Designing a minibinder for a phage head-tail connector protein

The starting design is an 85-residue minibinder with no well-defined position on its target, a phage gp6-like head-tail connector protein from Hyphomicrobiales. Every structure and binding outcome here is a computed prediction, and none comes from an experiment.

Target sequence: MLMRLSQPDGLFVSIDDVKAHVIVDTTDDDELIKAYIRAATRLAEDRMGRILLPTEFEYRVDRWCGPIAIPAAPIRDVAEVFYLDENHVEQTLAAGDWYYVITAEGATVRFTDAFSSPALSNRPQAVRLRFMAGFDDPDVTGSGDDPDLKQDPVDRLIVMILVANWYQSREPVAIGAVVAEIPFSANSLIEMRKIYR

Starting binder: HDDDDDRVEVYQARDGDRLTSVVFEAGGDRLEVDLDELRRDHDGDGSVEVELRDRLVPVVELRDDRVILNPWAFRRARRDDDDDR

Predicted structure:
């Protein structure tokens, strides 16, 4: 089970770019537009299997099975491995007992020769991986130098299209299924970017 | 050899919550960084960099009290600097 632990402070696309796109020159709807940007970003993340801004996650599995594949990309780091012991108490696995391998589809956690699998709780989700994923946000991560962590223009376009569609159709009479629908143009771009796992 | 293009291994050592060392491995190359030495030599504000194309790109940065890792820079510099393997 993949659990989101943080919310990005910034916006994946600037509100000024969105307002220019939908031809809005007031501030009356700024908080609504920001809410649409965050919702569109989350929708794009869920559909593509990609994390668009730096976000902390916890991935939980039931037992020690190696290797453990993390279904999120791009992975920035894997900070710690936790487990529930036989008393259902969370323990930290020693750093020398594991390492991780970053791949295009995410990362795998693997165990070293020093690893002697600790006894686990018989409850589900006893093994827990804490990690950071997402493309660079220059204002947060300070980097834009790594091409593999650079935001993709297609992802920005997907979010822009979704927000514009929802904003232009926000009238109460027209709201119906609008938020649930993805425009054909956005859906085509999402399929281009999607990671199949 | 498509797997080698997108693979980097990261090993860590800690003392409590403090990351004390990190090792990057990709395509047979290895870089080990002693973070306590880096903190000491740079008064807590330093970096370890690799050459990517014509620029130096950090693989480890000390930023205030934080350690920022960039394993992808190591993998990418390895591909760019040498043959495909």
């Amino acid at each position: 089970m993949l659990m989101r632990l943080s919310q990005p402070d910034g916006l994946f696309v600037s509100i000024d770019d969105v307002k220019a796109h939908v031809i809005v020159d007031t501030t009356d709807d700024d908080e609504l537009i920001k809410a649409y940007i965050r919702a569109a970003t989350r929708l794009a993340e869920d559909r593509m299997g990609r994390i668009l801004l730096p976000t902390e996650f916890e991935y939980r599995v039931d037992r020690w099975c190696g290797p453990i594949a993390i279904p999120a990309a791009p992975i920035r780091d894997v900070a710690e491995v936790f487990y529930l012991d036989e008393n259902h108490v969370e323990q930290t696995l020693a750093a020398g007992d594991w390492y991780y391998v970053i791949t295009a589809e995410g990362a795998t956690v693997r165990f070293t020769d020093a690893f002697s699998s600790p006894a686990l709780s018989n409850r589900p989700q006893a093994v827990r991986l804490r990690f950071m994923a997402g493309f660079d946000d220059p204002d947060v991560t300070g980097s834009g130098d790594d091409p593999d962590l650079k935001q993709d223009p297609v992802d920005r376009l997907i979010v822009m299209i979704l927000v514009a569609n929802w904003y232009q159709s926000r009238e109460p009479v027209a709201i119906g299924a609008v938020v649930a629908e993805i425009p054909f143009s956005a859906n085509s771009l999402i399929e281009m970017r999607k990671i199949y796992r | 050899h498509d797997d080698d293009d997108d693979r980097v291994e990261v090993y860590q050592a800690r003392d409590g919550d403090r990351l004390t060392s990190v090792v990057f491995e990709a395509g047979g190359d290895r870089l080990e960084v002693d973070l306590d030495e880096l903190r000491r030599d740079h008064d807590g504000d330093g970096s370890v960099e690799v050459e990517l194309r014509d620029r130096l790109v950090p693989v480890v940065e000390l930023r205030d009290d934080r350690v920022i890792l960039n394993p992808w820079a190591f993998r990418r510099a390895r591909r760019d600097d040498d043959d495909d393997r």

Each round makes one or more swaps in the parent sequence, the best binder so far, and keeps them only if the prediction improves.

1. Gln12, in the binder's first strand, has no dependable contacts in the unsettled starting model. Is the Q12L variant predicted to bind worse than the parent sequence? Yes, it is worse. Leucine trades an amide for a hydrophobic side chain, but this model is also unsettled, so contacts cannot explain the drop.

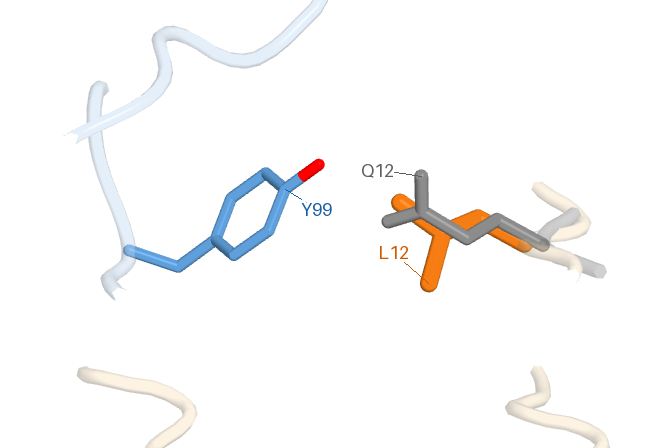
Q12L near target Tyr99, with the old binder overlaid on the new pose, the old side chain gray, the new orange and target residues blue. Only one of the repeated predictions is pictured each time, with dashes for its possible hydrogen bonds; the description keeps to bonds found in a majority of the models.

2. Ile68, in the binder's sixth strand, likewise has no dependable partner. Where does the I68W variant stand against the parent sequence? Far ahead in predicted binding, and it becomes the new parent. The binder takes a definite position, with Trp68 resting on target Arg76, Val140 and Thr141. The broad indole ring probably provides an anchor that isoleucine is too small to supply.

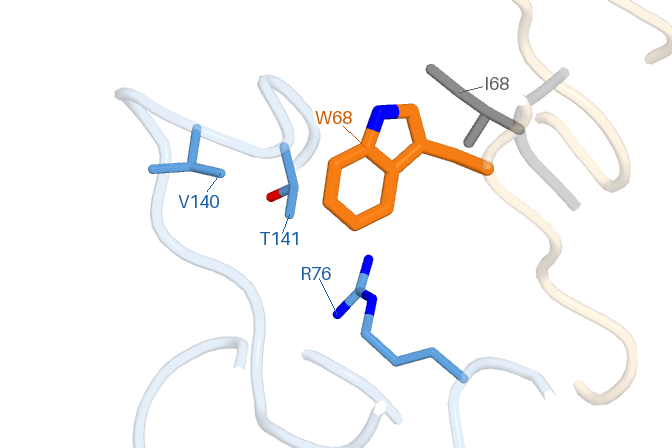
I68W with target Arg76, Val140 and Thr141.

3. Binder Asp6, in a loop, grazes target Ile102 and Thr103, while binder Ala73, in the second helix, grazes target Asp146. What do D6T and A73S do to predicted binding? They impair it severely. The binder loses its defined position, a change these faint contacts do not explain.

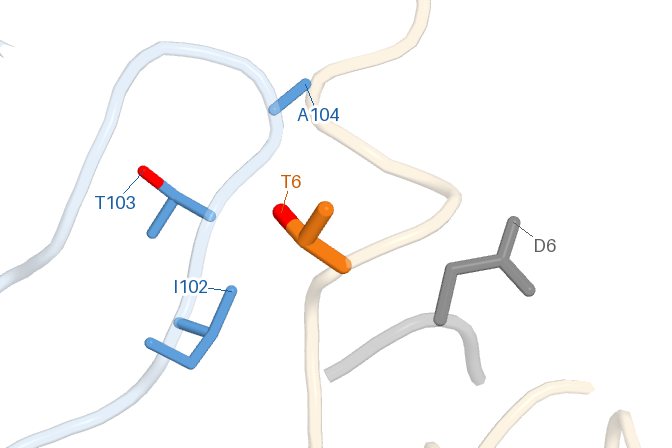
D6T with target Ile102, Thr103 and Ala104.

4. Arg55, in the binder's fifth strand, forms a salt bridge with target Asp145. Does R55A increase predicted binding, decrease it or leave it unchanged? It decreases it greatly. Alanine makes no lasting contact, suggesting that this acidic target loop needs arginine's reach and positive charge.

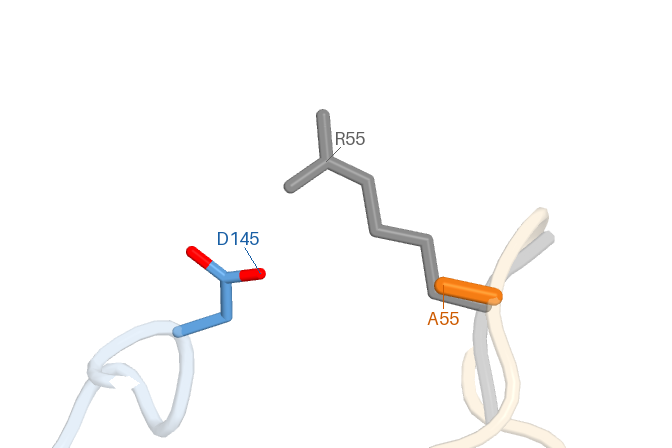
R55A with target Asp145.

5. Binder Val8, in the first strand, hydrogen-bonds backbone to backbone with target Ile102, and binder Arg66, in the sixth, brushes target Asp77 and Met132. Is the variant with V8I and R66D predicted to bind worse than the parent sequence? Yes, far worse. Ile8 keeps the bond and adds packing on Ile102, while Asp66 loses touch. Binder Trp72 gains contacts with target Ile75 and Leu149, but binder Arg63 and Trp68 let go of target Val140, and binder Asn70 of target Asp146. The weakened hold on these loops may be the cost, though neither swap can be singled out.

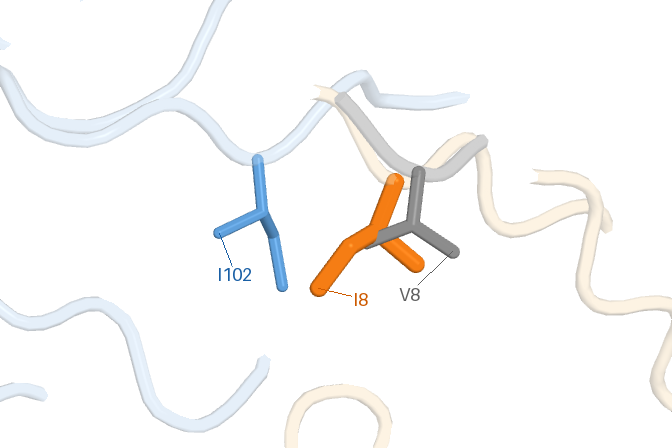
V8I with target Ile102.

6. Next to Val8 and its bond to target Ile102, binder Glu9 lies against target Tyr99 and Val101. Where do V8A and E9Q leave the design relative to the parent sequence? Far behind, by prediction. No reliable placement remains. Alanine favors strands less than valine does and glutamine removes a charge, and either might unsettle the strand pairing.

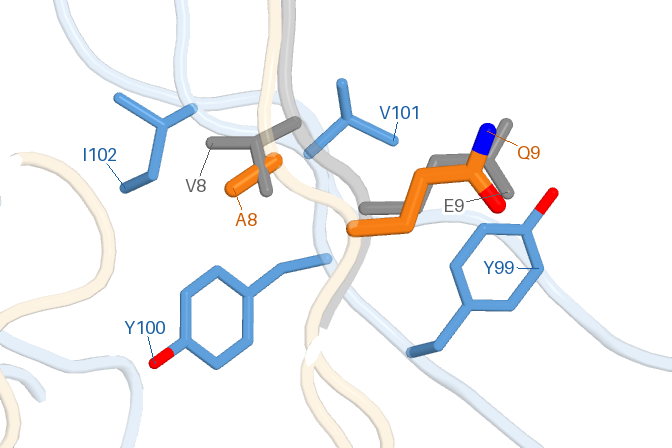
V8A and E9Q with target Tyr99, Tyr100, Val101 and Ile102.

7. Along that same binder strand, Glu9 rests on target Tyr99 and Val101, and Arg14 hydrogen-bonds to the backbone of target Ala79. How do E9D and R14K affect predicted binding? They weaken it sharply. The binder's position becomes uncertain. Both swaps keep their charge but shorten the side chain, so reach may matter at one or both sites.

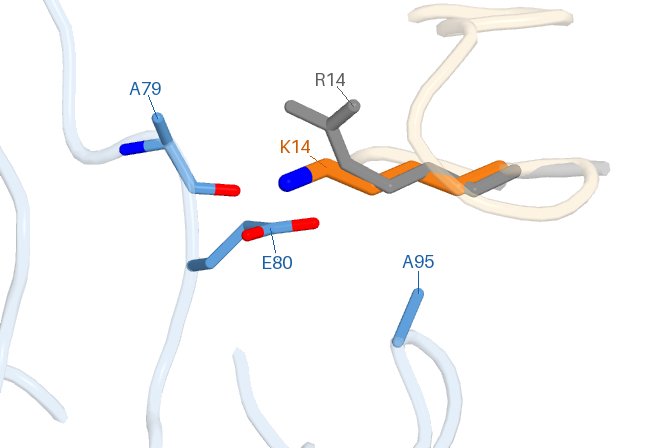
R14K, overlaid on the parent's pose, with target Ala79, Glu80 and Ala95.

8. Leu52, in the binder's fourth strand, only skims target Pro147. Is predicted binding higher, lower or the same with L52E? Much lower. Glu52 has no stable partner. Binder Arg76 gains a salt bridge to target Asp146 but stops packing on Asp148, and binder Arg63 loses its bond to target Val140. Extra negative charge near this acidic stretch may shift the fit.

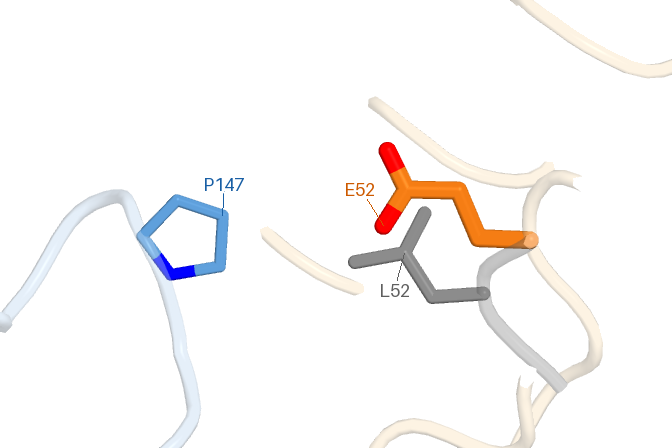
L52E with target Pro147.

9. Binder Asp6 lightly touches target Ile102 and Thr103. Binder Arg76, in the second helix, lies against target Pro147 and Asp148 and forms a salt bridge with the latter. Do D6Y and R76V make predicted binding worse than the parent's? Yes, much worse. The model no longer settles. Valine cannot form the salt bridge, a plausible cause, although the bulky tyrosine may contribute.

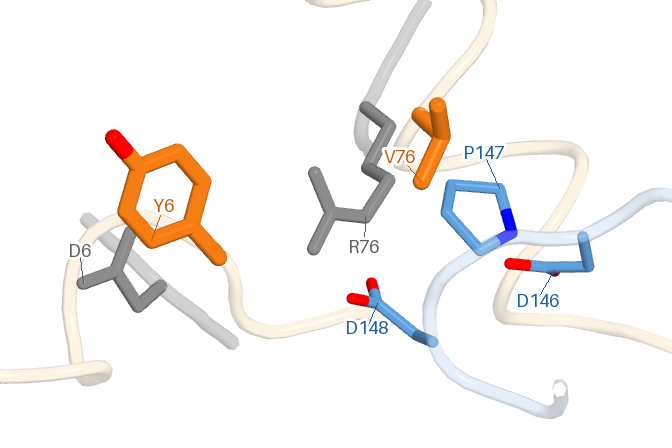
R76V and D6Y with target Asp146, Pro147 and Asp148.

10. Binder Asp3, in a loop, has no regular target contact, whereas Arg63, in the fifth strand, hydrogen-bonds to the backbone of target Val140 and Thr141. How does the variant with D3E and R63F compare with the parent sequence? It is predicted to fall far behind. Glu3 stays unengaged, Phe63 lies on target Val140, Thr141 and Gly142, and binder Arg76 leaves target Pro147. Packing by a ring probably cannot replace arginine's hydrogen bonds, though the swaps are not tested separately.

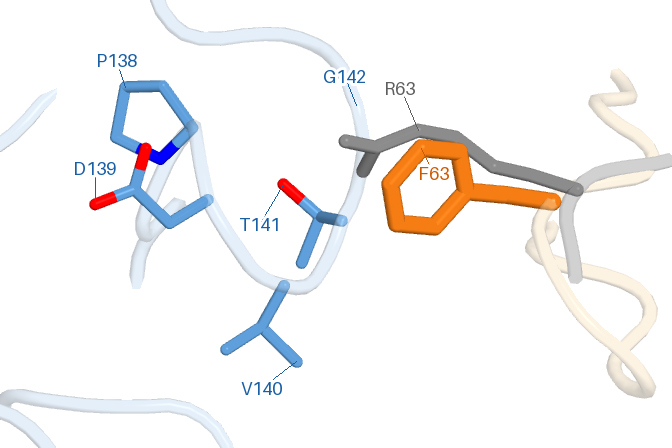
R63F with the target loop from Pro138 to Gly142.

11. Binder Glu9 sits on target Tyr99 and Val101, and binder Arg63 holds the backbone of target Val140 and Thr141. What do E9M and R63I do to modelled binding? They damage it badly. No clear binding position emerges. Both charged side chains become hydrophobic, and isoleucine's inability to make those hydrogen bonds may be part of the reason.

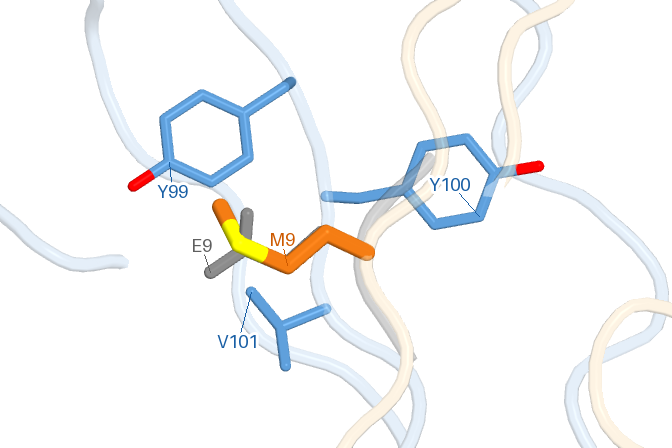
E9M, overlaid on the parent's pose, with target Tyr99, Tyr100 and Val101.

12. Two binder loop residues come next: Arg7 leans on target Val101 near the like-charged target Arg110, and Arg53 has no consistent contact. Do R7A and R53K raise predicted binding, lower it or leave it alone? They raise it, and both join the parent sequence. Ala7 just brushes target Val101 and Ile102, while Lys53 stays free. Binder Trp72 trades target Thr103 for Pro74, and binder Glu9 leaves target Val101. Relief of repulsion from Arg110 is a reasonable explanation, but neither swap is tested alone.

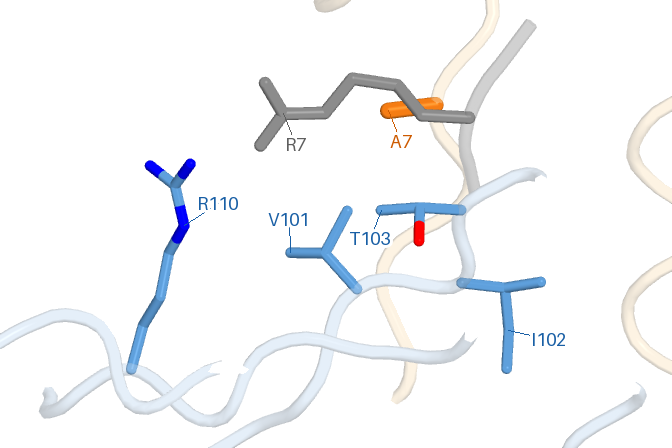
R7A with target Val101, Ile102, Thr103 and Arg110.

13. In this parent, binder Arg55 rests against target Asp145, and binder Arg63 bonds to the backbone of target Val140. Is the variant with R55L and R63I expected to bind worse? Yes, by a wide margin. Its placement is unreliable. Two positive hydrogen-bond donors are gone, and hydrophobic replacements seem poorly suited to the polar groups they faced.

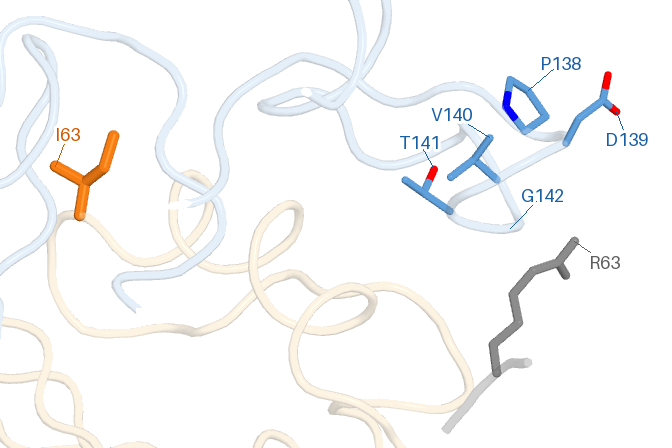
R63I, overlaid on the parent's pose, with target Pro138 to Gly142.

14. Binder Ala7 grazes target Val101 and Ile102, while binder Arg76 touches target Pro147 and pairs with Asp148. Where do A7V and R76Q put the design relative to the parent sequence? Far behind in the prediction. The binder has no settled position. Glutamine is polar but neutral, which hints that charge matters at position 76, although valine could also crowd position 7.

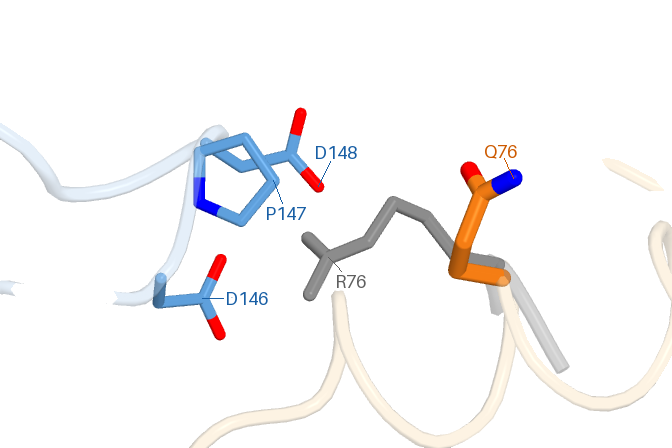
R76Q, overlaid on the parent's pose, with target Asp146, Pro147 and Asp148.

15. Tyr11, in the binder's first strand, lies against target Tyr99. What does Y11W do to predicted binding? It impairs it greatly. Trp11 keeps Tyr99 and also reaches target Thr112. Binder Glu9 regains target Val101, binder Ala73 bonds through its backbone to target Asp146, and binder Trp72 returns from target Pro74 to Thr103. The added contacts do not explain the loss, though the larger ring may strain the fit.

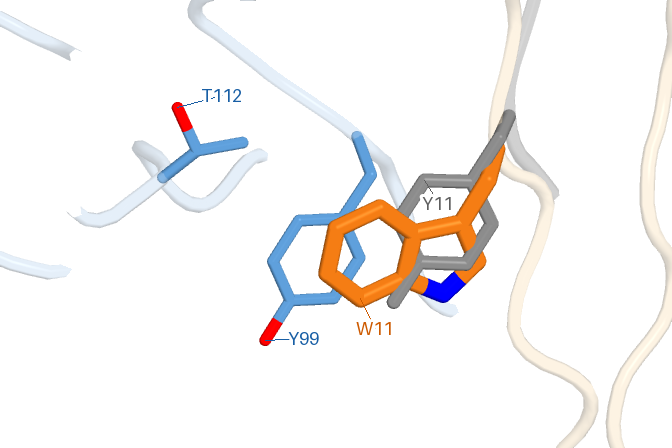
Y11W with target Tyr99 and Thr112.

16. Binder Arg14 bonds to the backbone of target Ala79 and touches Glu80. Binder Asn70, in a loop, hydrogen-bonds to target Asp146 and touches Leu149. Is predicted binding increased, decreased or unchanged by R14K and N70D? Increased, and the parent sequence takes both. Lys14 keeps the backbone bond, forms a salt bridge with Glu80 and reaches target Ala95. Asp70 packs on Asp146 and Leu149 despite sharing the former's charge, and binder Val57 also meets Asp146. The new salt bridge may drive the gain, though the swaps are not separated. Lysine's fit here also points to E9D as the likelier problem in round 7.

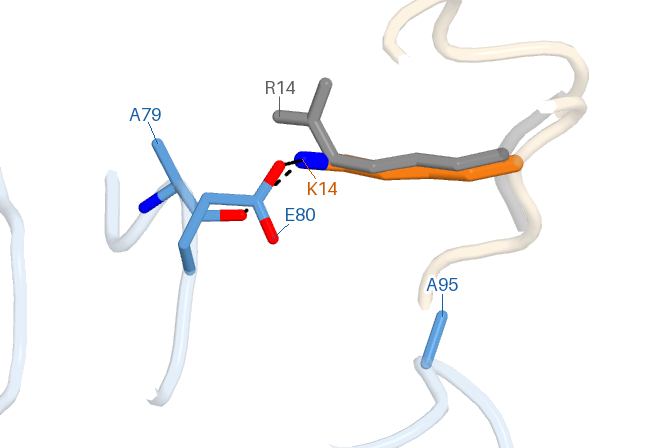
R14K with target Ala79, Glu80 and Ala95.

17. Binder Arg63 bonds to the backbone of target Val140 and rests on Thr141, while binder Arg76 pairs with target Asp148. Is the variant with R63H and R76I predicted to be worse than the parent sequence? Yes, far worse. It lacks a dependable placement. Histidine is shorter than arginine and usually neutral, and isoleucine is uncharged, so both holds may fail.

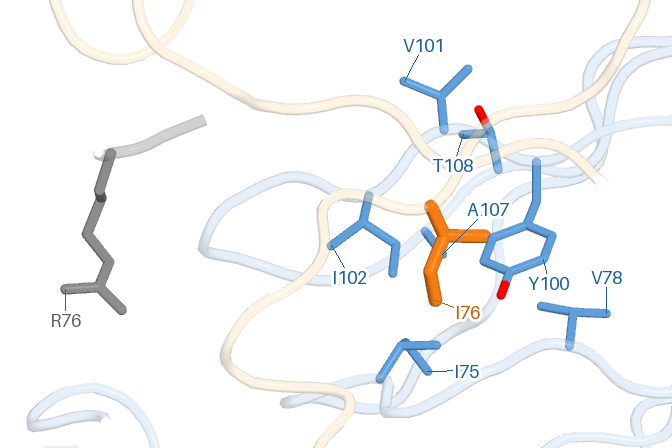
R76I, overlaid on the parent's pose, with target Ile75, Val78, Tyr100, Val101, Ile102, Ala107 and Thr108.

18. Binder Leu69, in the sixth strand, brushes target Arg76, Asp77 and Tyr100, and binder Trp72, in the second helix, lies on target Asp148. How does the variant with L69M and W72F stand against the parent sequence? Far behind, as modelled. Its position is again undefined. The smaller ring may cover too little surface, or flexible methionine may loosen the strand.

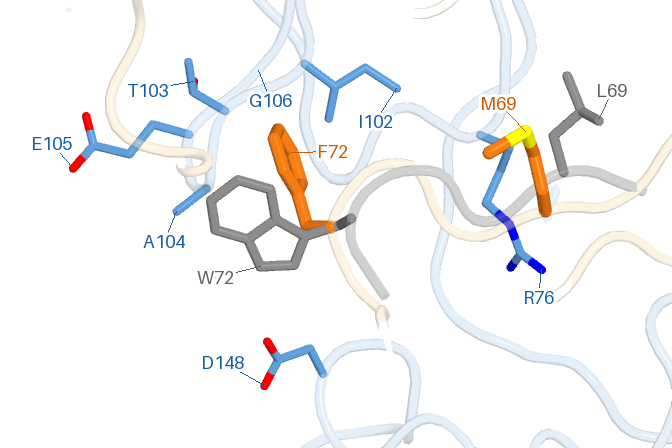
W72F and L69M, overlaid on the parent's pose, with target Arg76, Ile102 to Gly106 and Asp148.

The best design comes from round 16 and carries R7A, R14K, R53K, I68W and N70D. It has a well-defined modelled interface and is predicted to bind far better than the start.

Final binder: HDDDDDAVEVYQAKDGDRLTSVVFEAGGDRLEVDLDELRRDHDGDGSVEVELKDRLVPVVELRDDRVWLDPWAFRRARRDDDDDR

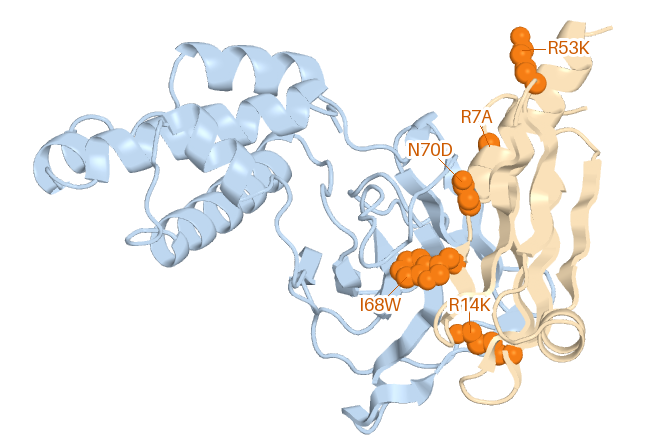
The final complex, with the target pale blue, the binder pale orange and side chains that differ from the start as orange spheres.

What does this target want from a binder? The predictions favor a strand that pairs with its own, with binder Val8 and Val10 bonding to the backbone of target Ile102 and Tyr100, and binder Glu9 and Tyr11 resting on target Tyr99. Further along, binder Gln12 bonds to the backbone of target Val78, and Lys14 offers a positive charge to target Glu80.

Around the target's stretch from Val140 to Leu149, they favor a large aromatic anchor at binder position 68 and long, positive side chains nearby: binder Arg55 for Asp145, Arg63 for the Val140 backbone and Arg76 for Asp148. Binder Trp72 adds packing on Asp148. The evidence is most direct for positions 55 and 68, since 63, 72 and 76 change only alongside other swaps.

The predictions argue against replacing those three arginines with neutral residues, placing glutamate at binder position 52 or enlarging Tyr11 to tryptophan. More tentatively, they favor keeping binder position 7 small and uncharged near target Arg110.